Researcher: The target is a nuclear transport factor 2 family protein from Mycobacterium.

Target sequence: MSELLTDDMEFDLSDGNPDVPSIIGRDNVLDAVQTSVAGAKTVHQVHTPEFDLHGDEASVIWAVQERVVWDNGTSLTAFGHYHDRWVHVAGQWKISALRLTHLVMDFG

Starting nanobody, numbered sequentially like the target: QVQLQESGGGLVQPGGSLRLSCAASGDISNSYLRGWYRQSPGKQRELVATITSAGITNHVYSVKGRFTISRENAKNAWYLQMNSLKPEDTGVYYCHAMAIYIPDSWGQGTQVTVSS

Modeller: All structures and binding outcomes here are computed, not measured.

Researcher: I'm curious whether A54G/I56T holds the target more firmly than the starting design.

Modeller: No, the prediction is about level, so the start remains our baseline. Before and after, these CDR2 positions only graze the target, 54 at D31 and 56 at N28.

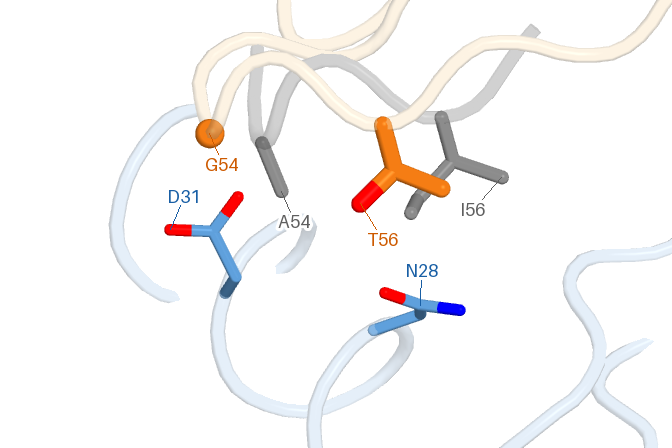
A54G/I56T near target N28 and D31, with old side chains gray, new ones orange and target residues blue. The close-ups each come from a single predicted structure, whose polar contacts are dashed; the discussion ignores those that don't recur across predictions.

Researcher: What would you anticipate from S29P/Y32A in CDR1?

Modeller: A large predicted decline, with no reliable pose. Binder S29 hardly reaches the target, but Y32 lies against its L13, I23, A32 and T35. Alanine probably leaves that mostly nonpolar patch uncovered, though proline could also distort the loop.

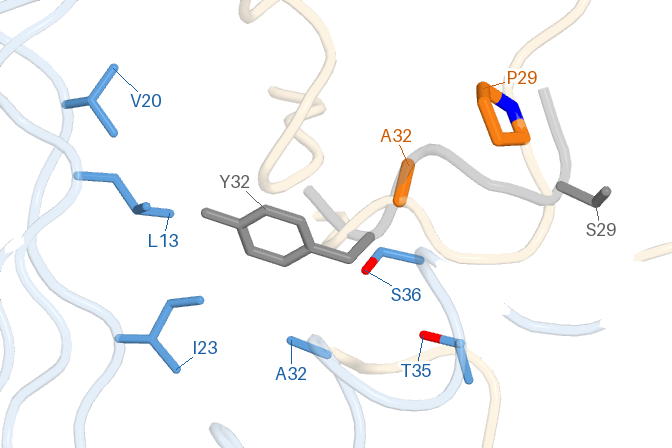
S29P/Y32A with target L13, I23, A32 and T35.

Researcher: Does N30L/I100L improve binding?

Modeller: No, predicted binding is far worse, and the placement is uncertain. Binder N30 hydrogen-bonds to the target backbone at T35, S36 and A38, which leucine's side chain cannot do. In CDR3, I100 fits against target L13, A32, V33 and S36, where different branching may fit poorly. Either could be responsible.

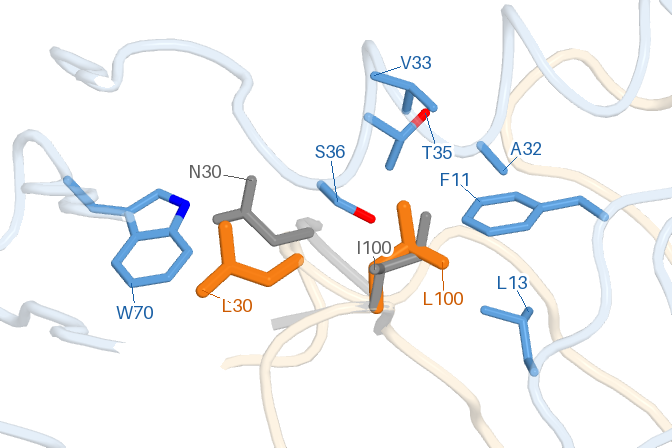
N30L/I100L with target L13, A32, V33, T35 and S36.

Researcher: Is the hold firmer with Y32F/M98A?

Modeller: Yes, it is predicted to be firmer, and this becomes the baseline. Binder F32 keeps tyrosine's contacts, suggesting the hydroxyl is dispensable. Shortening CDR3's M98 largely gives up target V20, while binder I100 gains target F11 and W106 meets target D19. The credit can't be divided between the mutations.

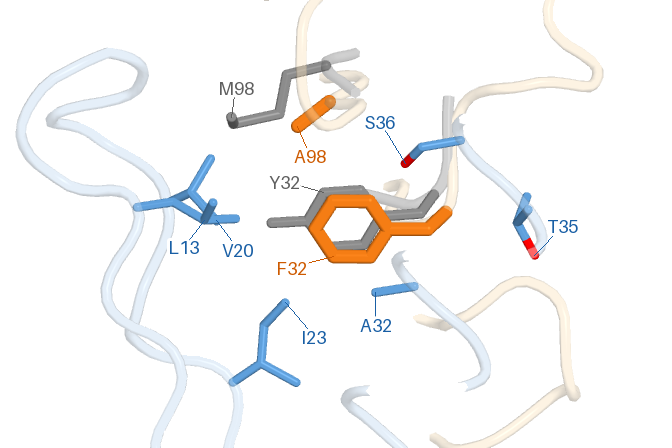
Y32F/M98A with target L13, V20, I23, A32 and T35.

Researcher: What do you expect from F32L/Y101W?

Modeller: A steep predicted decline. Binder L32 still covers target L13, I23 and A32. In CDR3, W101 keeps tyrosine's hydrogen bond to target E66 but loses the one to H44. The pose shifts, perhaps to accommodate the larger ring, and binder N30 loses its backbone bonds to target T35 and S36.

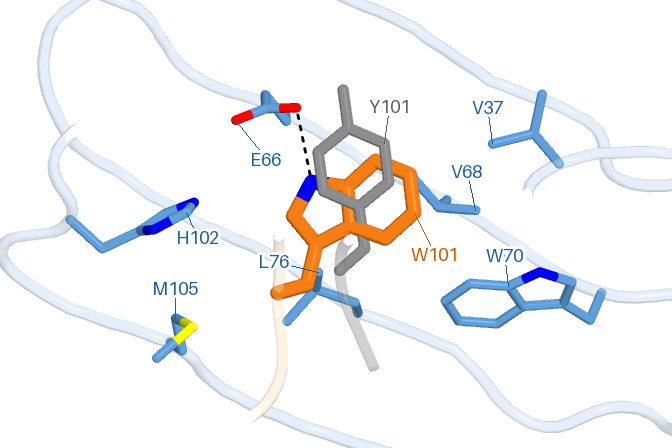
Y101W with target V37, E66, V68, W70 and L76.

Researcher: Does H96W/I100Y in CDR3 bind better?

Modeller: No, it is predicted to bind much worse. Binder W96 makes fuller contact with target V20 than histidine does. But Y100 retains only L13 of isoleucine's target partners, reaches L100 instead, and loses the backbone hydrogen bond to S36. The ring may be too large for that spot.

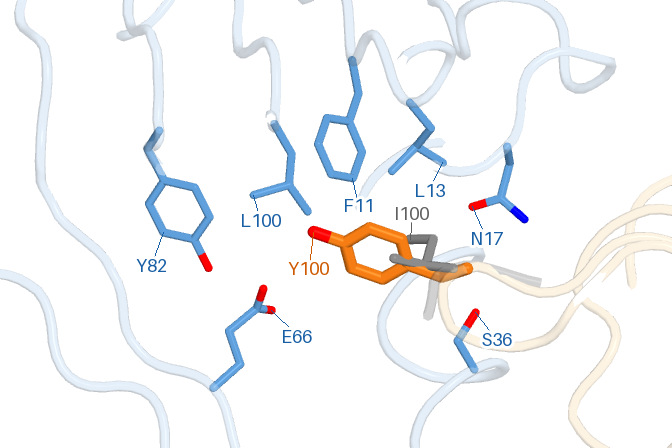
I100Y with target F11, L13, S36 and L100.

Researcher: I wonder whether I56T/I102L tightens the grip.

Modeller: Yes, the modelled grip is firmer, and both mutations carry forward. Binder T56 now hydrogen-bonds to target N28, while CDR3's L102 rests on target W70 as isoleucine did. The new bond may help, but I56T alongside A54G brought neither that bond nor a gain.

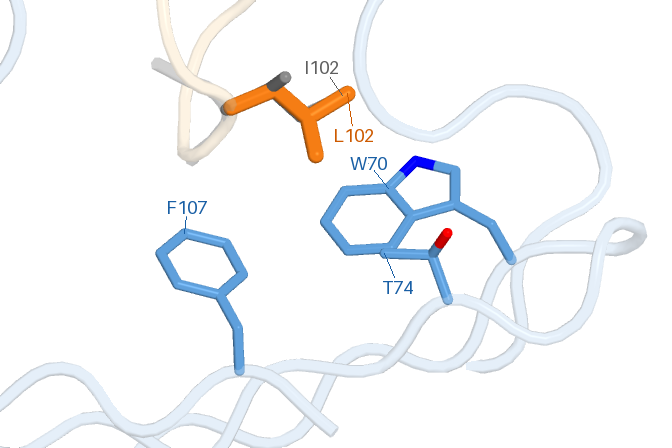
I102L with target W70, T74 and F107.

Researcher: What outcome would S31T/Y101M give?

Modeller: A predicted decline. Binder position 31, in CDR1, still just brushes target T35. Methionine keeps contact with target E66 and L76 but loses tyrosine's hydrogen bonds to H44 and E66 and its packing against V37, V68 and W70. Binder N30's backbone bonds go too, so the cost may spread across loops.

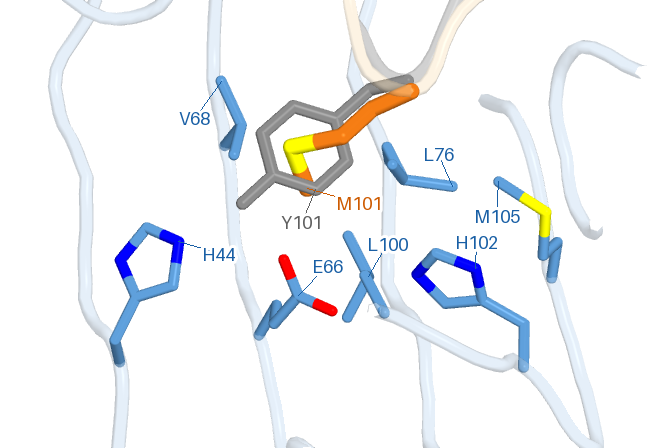
Y101M with target H44, E66, V68 and L76.

Researcher: Does A98D/L102Y help?

Modeller: No, predicted binding drops sharply. Binder Y102 keeps target W70 and adds T74, while D98 hardly touches target N17 and V20. Framework R45 loses its salt bridge to target D19. A poorly paired charge near nonpolar V20 could be costly, but these contacts don't settle the cause.

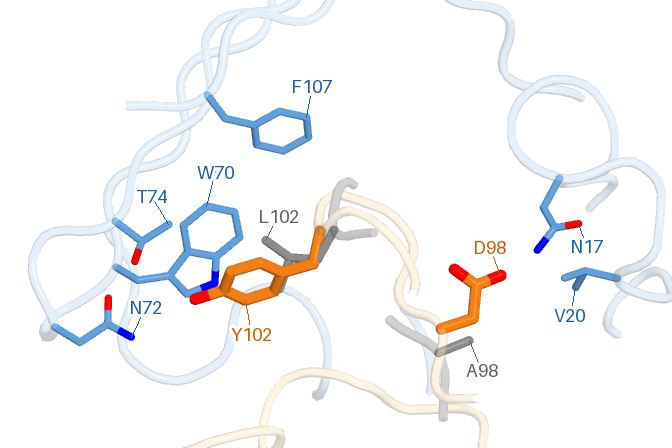
A98D/L102Y with target N17, V20, W70 and T74.

Researcher: How firmly does T56I/Y101E hold, against the baseline?

Modeller: About as firmly, by prediction, so the baseline stays. Binder I56 gives up the hydrogen bond to target N28. E101 loses tyrosine's bonds and sits near the like-charged target E66, but hydrogen-bonds to H102 and lies against L76, L100 and M105. That may compensate, though the contacts don't fully explain the tie.

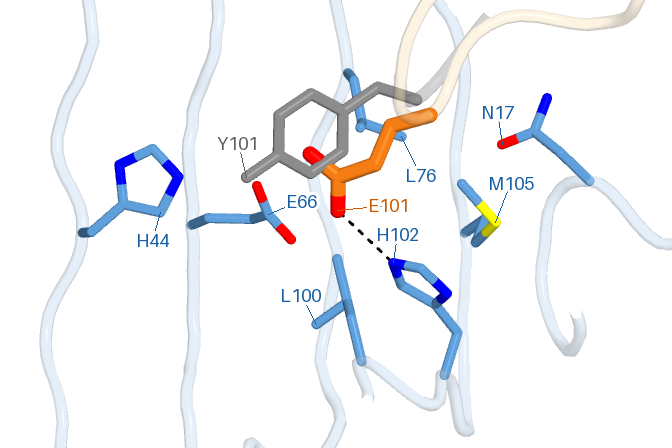
Y101E with target H44, E66, L76, H102 and M105.

Researcher: What would you expect of S31A/F32I?

Modeller: A predicted improvement, making it the new baseline. Binder position 31 stays peripheral, while I32 keeps the ring's partners and adds target S36. Binder L33, L47 and T50 gain contact with target P21, as Y37 and R45 let go of target D19. The compact, branched side chain may let the nanobody settle better, though its effect isn't isolated.

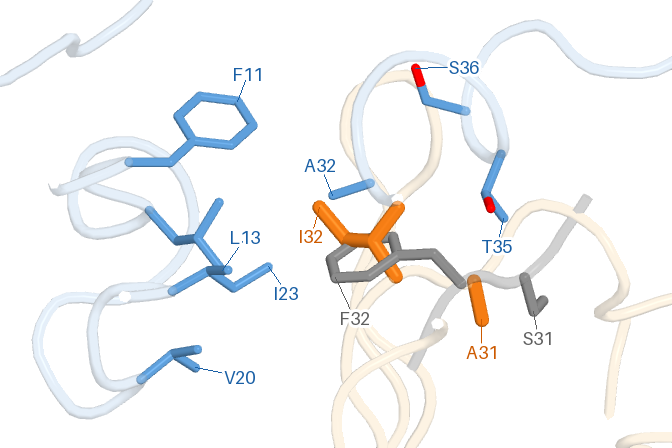
S31A/F32I with target L13, I23, A32, T35 and S36.

Researcher: Does G55R/A99M raise affinity?

Modeller: No, predicted affinity is about the same, and the baseline stands. Neither binder position, 55 in CDR2 or 99 in CDR3, touches the target consistently before or after, which probably explains why larger side chains add nothing.

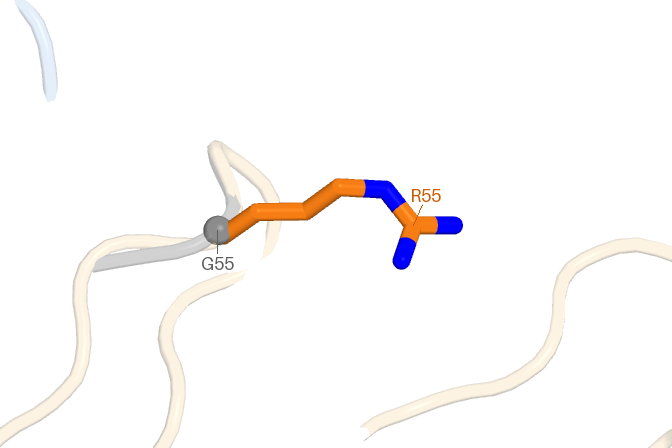
G55R, with no target residue close enough to draw.

Researcher: Would T52H/D104N leave the target more firmly bound?

Modeller: No, less firmly in the prediction. CDR2's T52 hydrogen-bonds to target N28, whereas the bulkier histidine leans on I23 instead. Binder I32 also loses target L13 and S36. CDR3 position 104 stays marginal either way, so histidine is the likelier cause.

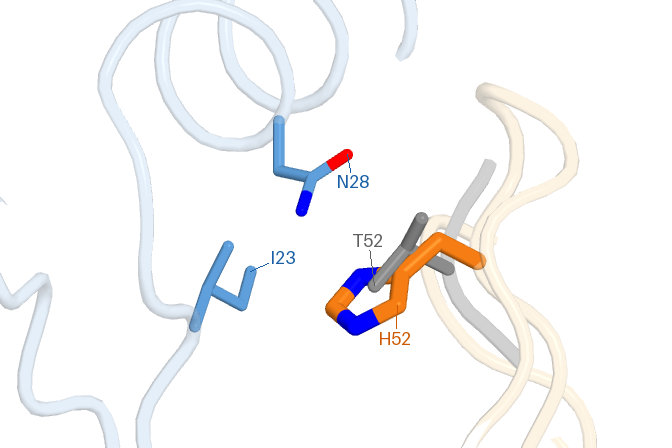
T52H with target I23 and N28.

Researcher: What do you anticipate for L33G/Y101G?

Modeller: A large predicted decline, without a dependable pose. CDR1's L33 covers target P21 and I23, and binder Y101 spans target S36, V37, E66, V68, W70 and L76. Glycine removes both side chains and may also loosen both loops.

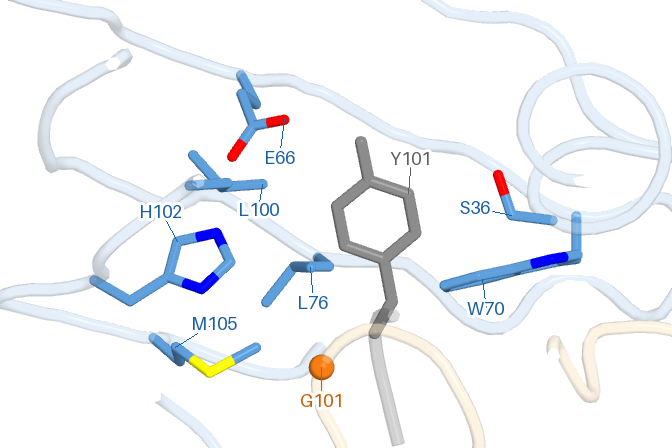
Y101G laid onto the baseline pose, with target S36, E66, W70 and L76.

Researcher: Is S29N/T56V a better binder?

Modeller: No, it is predicted to be worse. Binder position 29 still only skims target T35. V56 has threonine's shape and touches target N28, but lacks the hydroxyl to bond with it. That loss may matter, although T56I alongside Y101E showed no net cost.

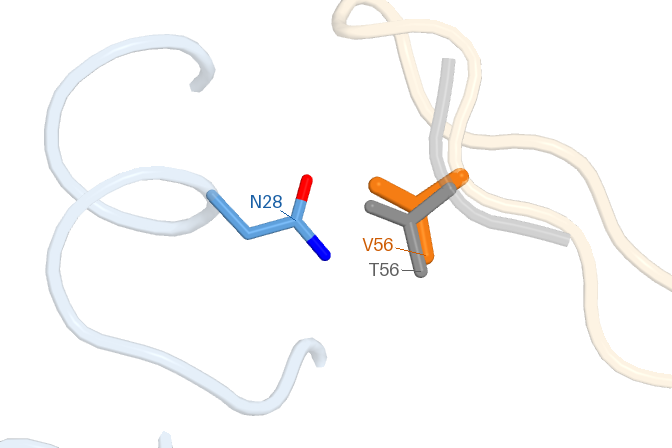
T56V with target N28.

Researcher: I'm curious whether N30A/Y101I strengthens the hold.

Modeller: No, the modelled hold weakens. Binder A30 cannot make asparagine's bonds to the target backbone. I101 still touches target W70 and L76 but has no polar group for H44 and E66. Both losses plausibly contribute.

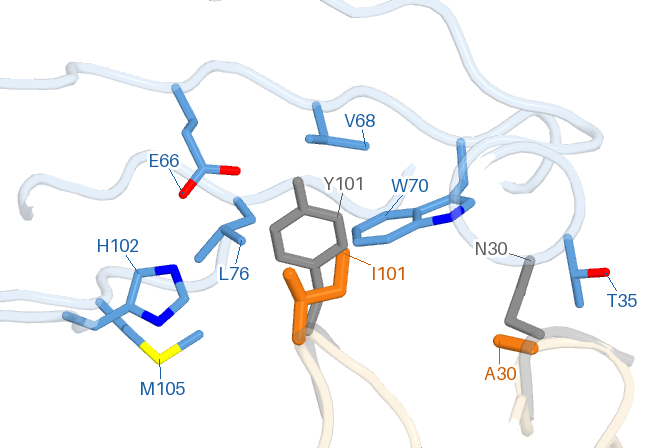
N30A/Y101I with target T35, E66, W70 and L76.

Researcher: And what would you expect from N30V/L33H?

Modeller: A decline in predicted binding. Binder V30 also forfeits the backbone bonds, merely brushing target T35, S36 and W70. The more polar H33 leaves target P21 and I23 for V20, and binder I32 loses target S36. Either mutation could account for it.

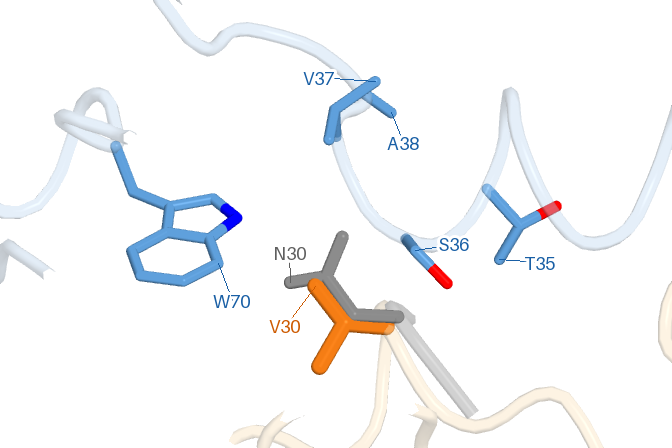
N30V with target T35, S36, A38 and W70.

Researcher: Which design is best overall, and what does this target want?

Modeller: The best carries S31A/Y32I/I56T/M98A/I102L. It is predicted to bind far better than the start, with a confidently modelled interface.

Its sequence: QVQLQESGGGLVQPGGSLRLSCAASGDISNAILRGWYRQSPGKQRELVATITSAGTTNHVYSVKGRFTISRENAKNAWYLQMNSLKPEDTGVYYCHAAAIYLPDSWGQGTQVTVSS

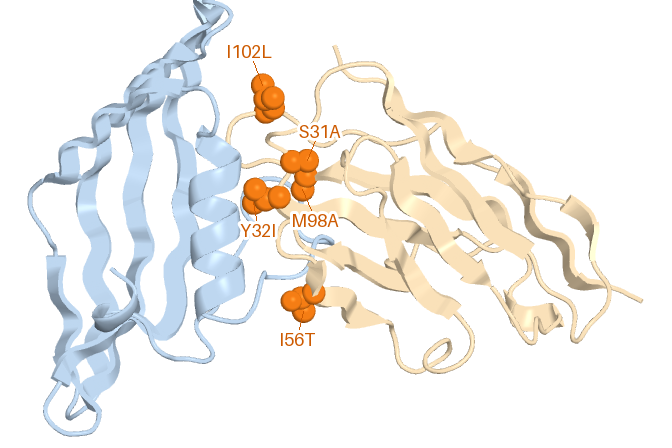
The final complex, with the target pale blue, the binder pale orange and side chains that differ from the start as orange spheres.

Modeller: In CDR1, the predictions favor asparagine at 30 for the target backbone at T35, S36 and A38, and medium-sized nonpolar side chains, I32 and L33, over target L13, P21, I23 and A32. In CDR2, they favor small hydroxyl-bearing residues: T52 and, less certainly, T56 for target N28, with the unvaried S53 bonding to D31.

In CDR3, they favor isoleucine at 100 against target F11 and S36, and leucine at 102, which ends up on target F107. Tyrosine at 101 combines packing on target V37, V68, W70 and L76 with hydrogen bonds to H44 and E66, though a variant with glutamate there holds level.

They disfavor variants that replace binder N30 with a nonpolar residue, strip 32, 33 or 101 to alanine or glycine, put larger rings at 52, 100 or 101, or combine aspartate at 98 with tyrosine at 102. Because every variant pairs mutations, these single-position preferences remain inferences.